The target is a DUF6699 domain-containing protein from the fungus Dendrothele bispora. Its site combines an exposed β-strand edge with a neighbouring helical surface, where hydrophobic side chains are bordered by arginines.

Target sequence: MMTLHSPLSQRAMYEPAIEPPVTSLTLSVPYISWPITVRPSANGAFVTVSDVFDGIYRTLRAQVTESEYRSIRSPSDLKRVNGAYEHRYRRIRDSYAAYKERQNGVRRVDFLVRHTRFRGISFADSRGGLVLHLS

Starting design, an 86-residue minibinder: MKKKKVKVFPADIEFIAKNKNYSGTVKMIVSNDPSEFGFEFEYNSGEVDAYDWFWDDSGEVYEKFLEALEKAFKKLRKEIRKFRKE

Predicted starting complex, target first:
């Protein structure tokens, strides 16, 4: 829906996320162990700014595997993650959607606990990486 | 060792989604080696968080945020290009 009346070649969101353009880009995320790996969208030649946002969205929305969930060693960490998961589905206003989301279980975003406010993206000091900022 | 230069270009963002006002400043962070884009948000009203981004079943917060961001990026891109070509 957004940008339907703009030529694609003029959209700022379709500029390379990094120059020179790359075909793979990794964002590190504080508080969780899953990096966000970004690749160009279908028919894309390089990673764009839009691809970065899509990568964040897809990666943090992903369900956590049972193996990953079981790897939580600390009882306090487990309690925090479960609390974030509960808070997330309980704020869904539609009761059927909330029920379905509860059945889907913990997602990677729940490992952020309280650090869910999107603040931006910066370069890592090392080559080829970005850092996602949440607070 | 090559010294990295970083420049910051601010622009305002504002949008309405789900009957809430969101406003703030996006700061495009540009470096010269490699030439990279980063950005920061400073919120004045409303906060975009992972729950609004991922769990808005309508997608309205996400869509309106991206629309506002596109407008800000378009403005910032022109200023960056002008700076780089001088």
């Amino acid at each position: 829906m957004m940008t339907l009346h703009s030529p694609l070649s003029q959209r700022a969101m379709y500029e390379p996320a990094i120059e020179p353009p790359v075909t793979s880009l990794t964002l590190s995320v504080p508080y969780i162990s899953w990096p966000i790996t970004v690749r160009p969208s279908a028919n894309g030649a390089f990673v764009t700014v839009s691809d970065v946002f899509d990568g964040i969205y897809r990666t943090l929305r992903a369900q956590v595997t049972e193996s990953e969930y079981r790897s939580i060693r600390s009882p306090s960490d487990l309690k925090r993650v479960n609390g974030a998961y509960e808070h997330r589905y309980r704020r869904i206003r539609d009761s059927y959607a909330a029920y379905k989301e509860r059945q889907n279980g913990v997602r990677r975003v729940d490992f952020l606990v309280r650090h869910t406010r999107f603040r931006g993206i910066s370069f890592a000091d090392s080559r080829g990486g970005l850092v996602l900022h949440l607070s | 060792m090559k010294k990295k230069k970083v420049k910051v270009f601010p622009a305002d963002i504002e949008f309405i989604a789900k009957n809430k006002n969101y406003s703030g400043t996006v700061k495009m962070i540009v470096s010269n080696d490699p030439s990279e884009f980063g950005f920061e948000f400073e919120y004045n009203s409303g906060e975009v968080d992972a729950y609004d981004w991922f769990w808005d079943d309508s997608g309205e917060v996400y869509e309106k945020f991206l629309e506002a961001l596109e407008k800000a990026f378009k403005k910032l891109r022109k200023e960056i290009r002008k700076f780089r070509k001088e």

All structures and outcomes here come from prediction, and none has been measured in an experiment.

At the start, the binder's third strand, carrying F39, F41 and Y43, pairs with the target strand from R117 to I121. The following binder loop sets W53, F54 and W55 against the target's helices, while binder helix 1 lies across target M13, V49 and F53 and extends to target E15.

The first variant combines S35→V with F54→K and ranks far lower than the start. In the starting pose, binder S35 shares a backbone hydrogen bond with target E19, and binder F54 nestles among target I56, Y57, L60 and V109. The variant cannot be placed reliably, so its contacts are unknown. A lysine would plausibly be costly in that hydrophobic patch, but the two loop substitutions cannot be judged separately.

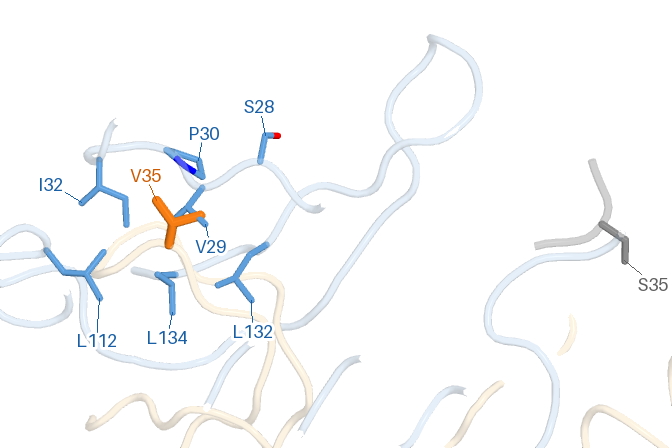
S35→V, with the variant overlaid on the earlier pose near target S28, V29, P30 and I32, showing the old side chain in gray, the new one in orange and target residues in blue. These views use one predicted model apiece and draw its polar contacts as dashes; a bond that most other predictions lack is treated as absent in the text.

With W55→L, computed binding is essentially unchanged, and the start remains the working design. The loop tryptophan lies against target R61, R88, E101 and R107. Leucine keeps the first two and picks up target V109, which suggests that a smaller hydrophobic side chain covers enough of this surface.

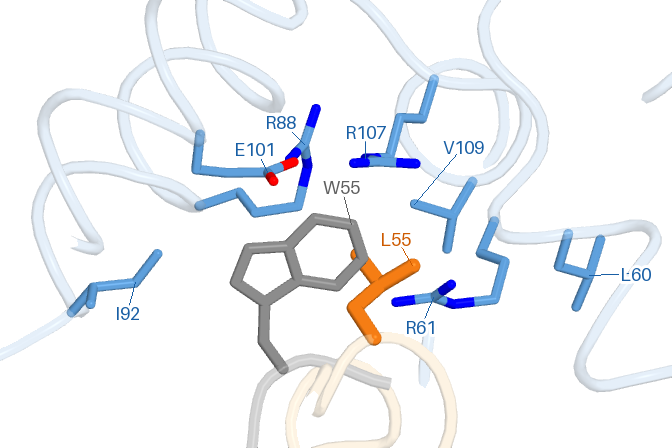
W55→L among target R61, R88, E101, R107 and V109.

F41→Y together with V48→E ranks about level with the working design and is not kept. On the strand, tyrosine preserves the contact with target F118 and the backbone bond to target R119. In the loop, glutamate gives up valine's backbone bond to target F118 and only grazes target R91. Nearby contacts rearrange, including a new backbone bond from binder W55 to target R61, which may offset the loss.

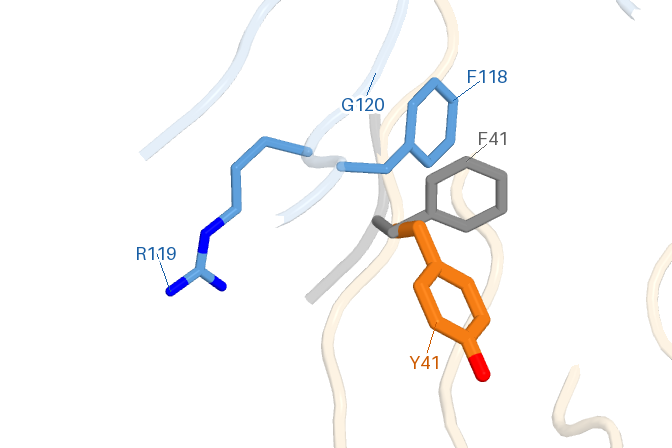
F41→Y beside target F118, R119 and G120.

Pairing F37→Y with D52→F sends computed binding down sharply. Binder F37 only brushes the target around A17 and F123, whereas binder D52 forms a salt bridge with target R91. Phenylalanine cannot replace that charge pair, which is one possible cause, but both loop positions change at once and no dependable pose emerges.

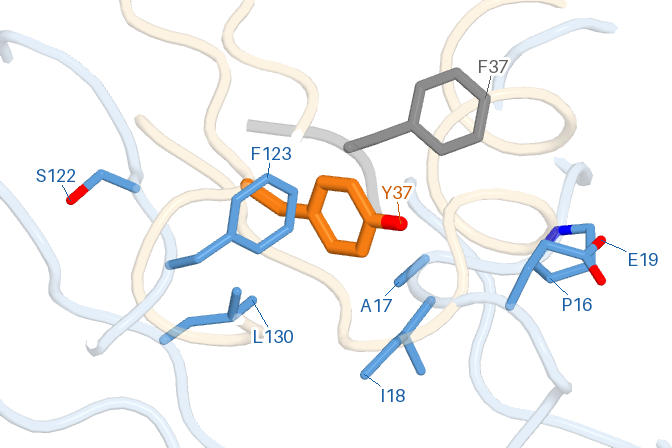
F37→Y, with the variant overlaid on the earlier pose near target P16, A17 and F123.

E47→S scores much like the working design, which stays as it is. Serine still touches target R117 from the loop but lacks glutamate's salt bridge to it, so that ion pair seems to contribute little.

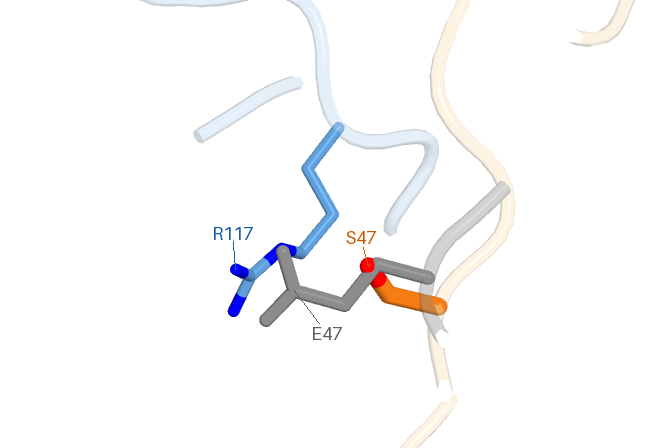
E47→S next to target R117.

F54→W leaves the ranking where it was and is not adopted. Tryptophan meets the same target residues, I56, Y57, L60 and V109, and retains the backbone bond to target R61. The patch apparently accommodates a larger ring without rewarding it.

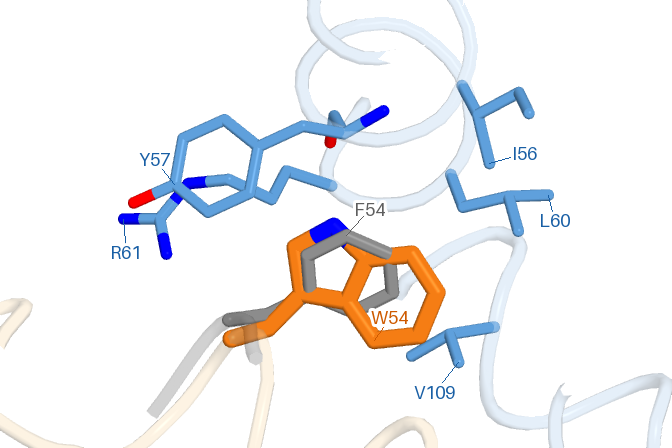
F54→W among target I56, Y57, L60, R61 and V109.

Y43→P, in the third strand, ranks higher and becomes the working design. Tyrosine lies against target R117 and F118 and hydrogen-bonds to the latter's backbone, while proline rests on target R119. Binder E47 switches its salt bridge from target R117 to R119, and binder V48 settles against target F118. Proline restricts backbone rotation, so it may hold the approach to the loop in a favorable shape.

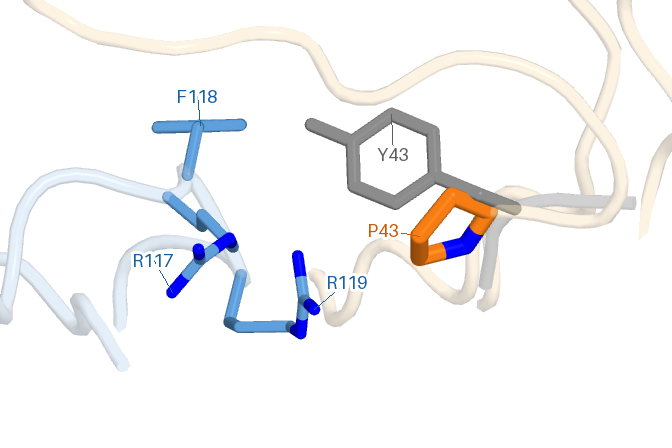
Y43→P alongside target R117, F118 and R119.

On this background, L69→Y in helix 1 scores below the working design. Both side chains contact target F53, and the variant even adds a backbone bond between binder F37 and target F123. The contacts do not explain the drop.

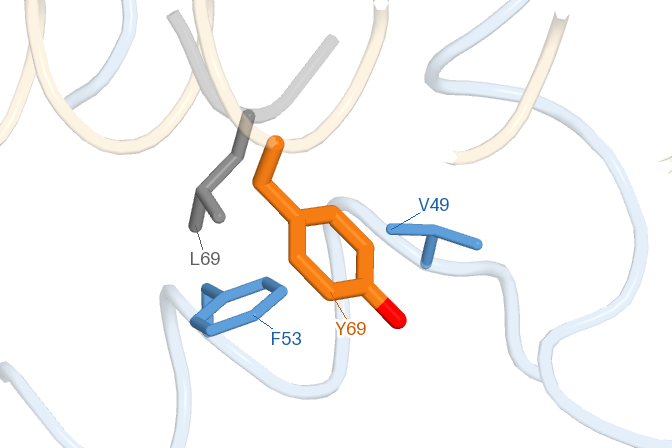
L69→Y facing target V49 and F53.

Computed binding falls steeply with F41→Q. The phenylalanine lies over target F118 and R119 while its backbone pairs with the latter, and the glutamine variant has no trustworthy placement. Since tyrosine is tolerated here in an earlier double substitution, the likely requirement is an aromatic ring covering the paired strands, which a flexible polar side chain cannot supply.

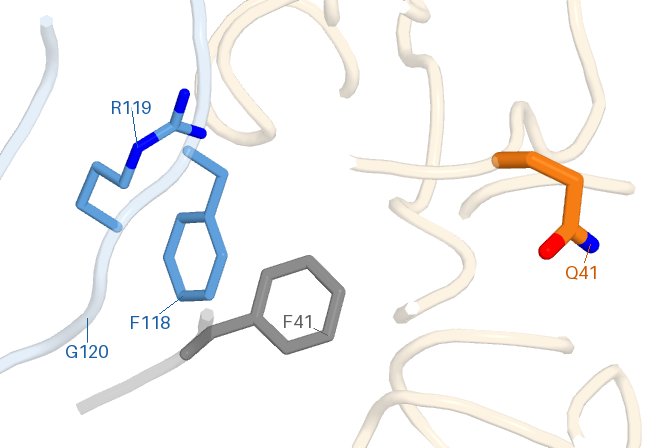
F41→Q, with the variant overlaid on the earlier pose beside target F118, R119 and G120.

E47→H makes no real difference to the ranking, so glutamate stays. Histidine exchanges the salt bridge with target R119 for a hydrogen bond to target R117. As with serine, a negative charge at this loop position appears dispensable.

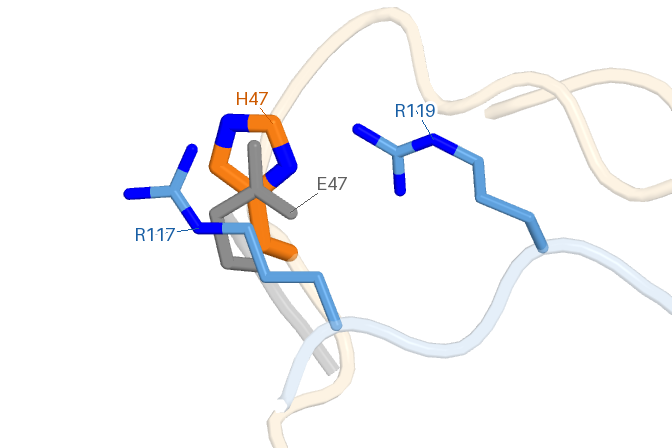
E47→H with target R117 and R119.

The variant carrying R81→N, near the end of helix 1, ranks lower. In the working design the arginine only skims target E15, and asparagine makes no consistent contact at all. Binder L66 also loses touch with target M13, as does binder F37 with target A17. Longer-range attraction to the glutamate may matter, although so marginal a contact leaves that uncertain.

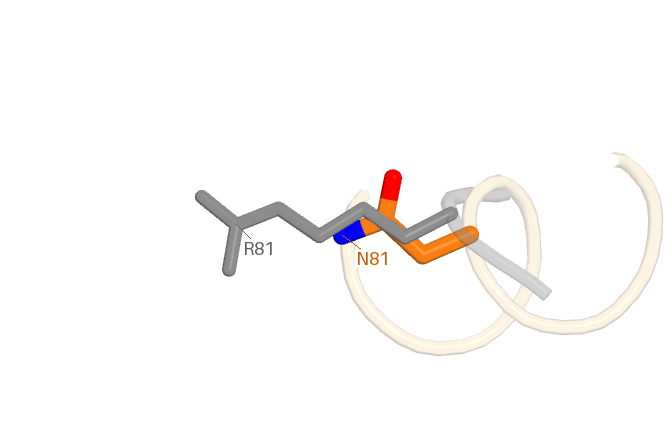
R81→N, with the old binder overlaid on the new pose and no target residue near enough to draw.

Computed binding goes up with E40→R, which joins P43 in the working design. The glutamate, on the third strand, makes only glancing contact with target R119 and G120. Arginine reaches target H133, lying against it and forming a hydrogen bond. The gain plausibly comes from adding a side-chain link beside the backbone pairing.

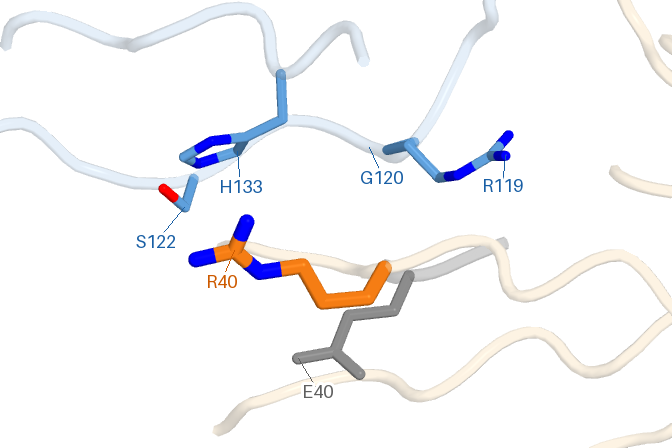
E40→R near target R119, G120, S122 and H133.

Y51→W with F65→Y scores far below the working design. Binder Y51 sits in the loop against target H87, R88, V109 and T116, and binder F65 reaches from helix 1 to target F118. The variant's pose is too uncertain to interpret. A bulkier ring could crowd the loop, or a hydroxyl could be buried without a partner, and this pair cannot distinguish the two.

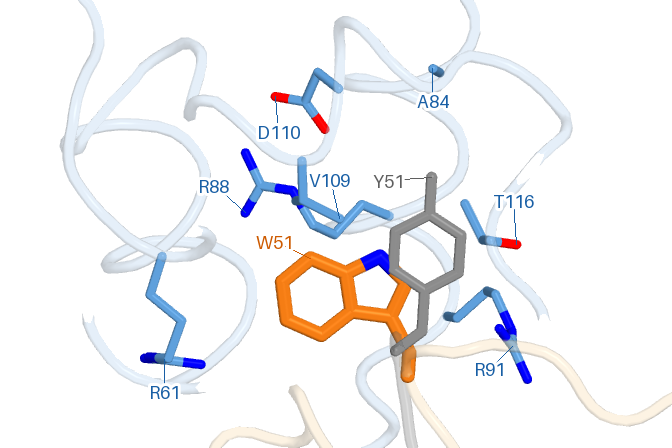
Y51→W amid target R88, R91, V109 and T116.

F39→Y combined with Y51→F ranks far lower. Binder Y39 keeps the backbone bond to target I121 but loses the phenylalanine's packing against target F53, F118, G120 and I121. Binder F51 retains only target R88 and T116, and binder V48 and W53 both come away from target F118. An added hydroxyl may disturb the hydrophobic centre of the interface, though the loop substitution could share the blame.

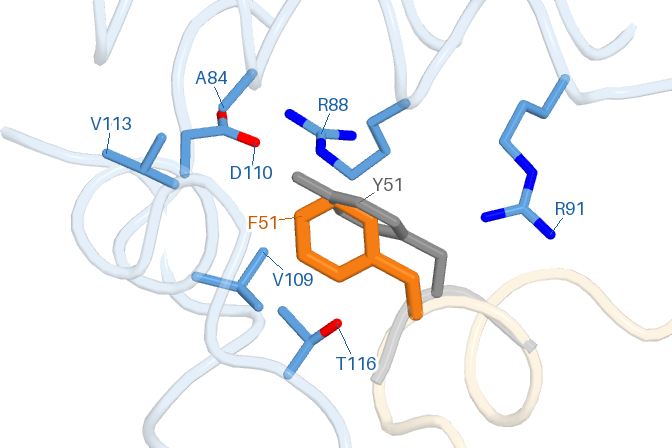
Y51→F with target R88, R91, V109 and T116.

When W55→Q and L66→Q are made together, computed binding goes down. In the loop, binder Q55 holds on to target R61 and V109 but loses target R88, E101 and R107. In the helix, binder Q66 leaves target F53, touches target M13 and hydrogen-bonds to target S50. New polar contacts seem not to repay the lost packing, although neither substitution is tested alone.

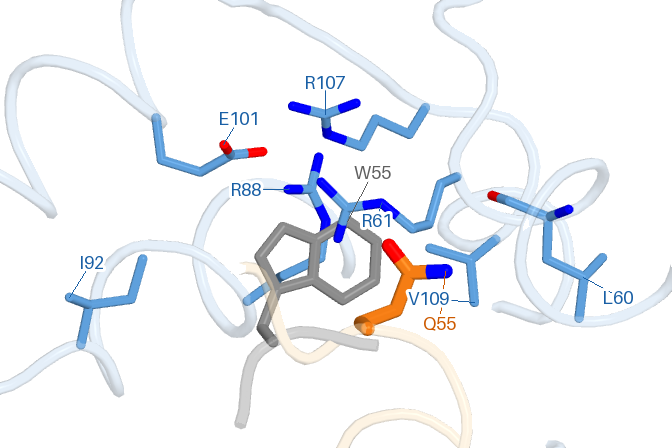
W55→Q among target R61, R88, E101, R107 and V109.

V48→N with Y51→G scores far above the working design and replaces it. The pose shifts, and the backbone bond to target F118 passes from binder position 48 to G51, leaving N48 without a stable contact. Binder D49 now forms salt bridges with target R117 and R119. The gain comes despite losing the tyrosine's packing and the hydrogen bond from binder R40 to target H133. Glycine's conformational freedom may let the loop meet the target strand in a new register, but the credit belongs to the pair.

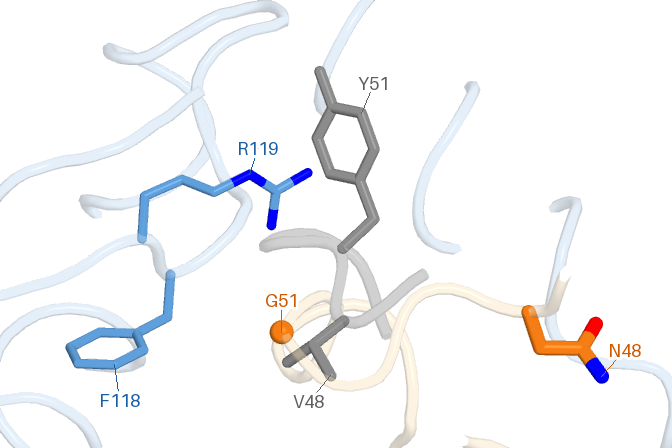
Y51→G and V48→N, with the old binder overlaid on the new pose beside target F118 and R119.

The best design overall carries E40→R, Y43→P, V48→N and Y51→G. It ranks far higher than the start, and its interface is predicted with confidence.

Final sequence: MKKKKVKVFPADIEFIAKNKNYSGTVKMIVSNDPSEFGFRFEPNSGENDAGDWFWDDSGEVYEKFLEALEKAFKKLRKEIRKFRKE

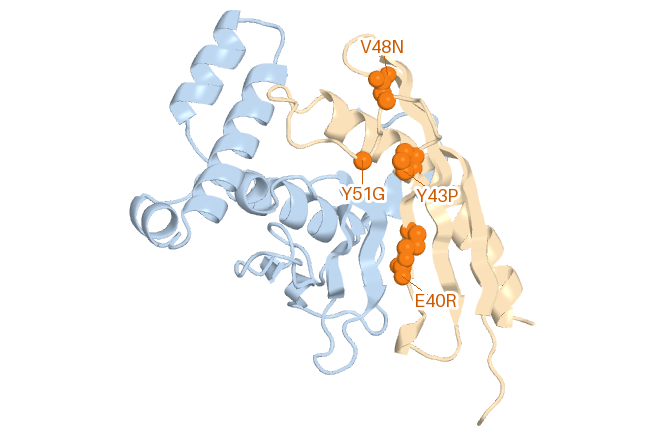
The whole final complex, with the target in pale blue, the binder in pale orange and the side chains that differ from the start as orange spheres.

Against this target, the predictions favor a binder that pairs with the exposed strand and covers it with aromatic rings. Binder F39, F41 and G51 make the backbone bonds to target I121, R119 and F118, while binder F39, F41, W53 and F65 surround target F118. Binder position 54 suits phenylalanine or tryptophan against target Y57, L60 and V109. Along the helix, binder Y62, L66, L69 and F73 supply hydrophobic cover for target F53, M13 and V49.

Around that core, the predictions favor proline at binder position 43, arginine at 40, and asparagine at 48 together with glycine at 51. Charges are matched locally, with binder D49 and D52 facing target R117, R119 and R91, and binder R77 and R81 facing target E15. Binder position 47 is permissive, and 55 accepts leucine.

In the binder, they disfavor glutamine at 41, tyrosine at 69 and asparagine at 81. On the weaker evidence of paired substitutions, they also argue against a lysine at 54, removing the acid at 52, adding hydroxyls to the rings at 39 and 65, and making both 55 and 66 polar.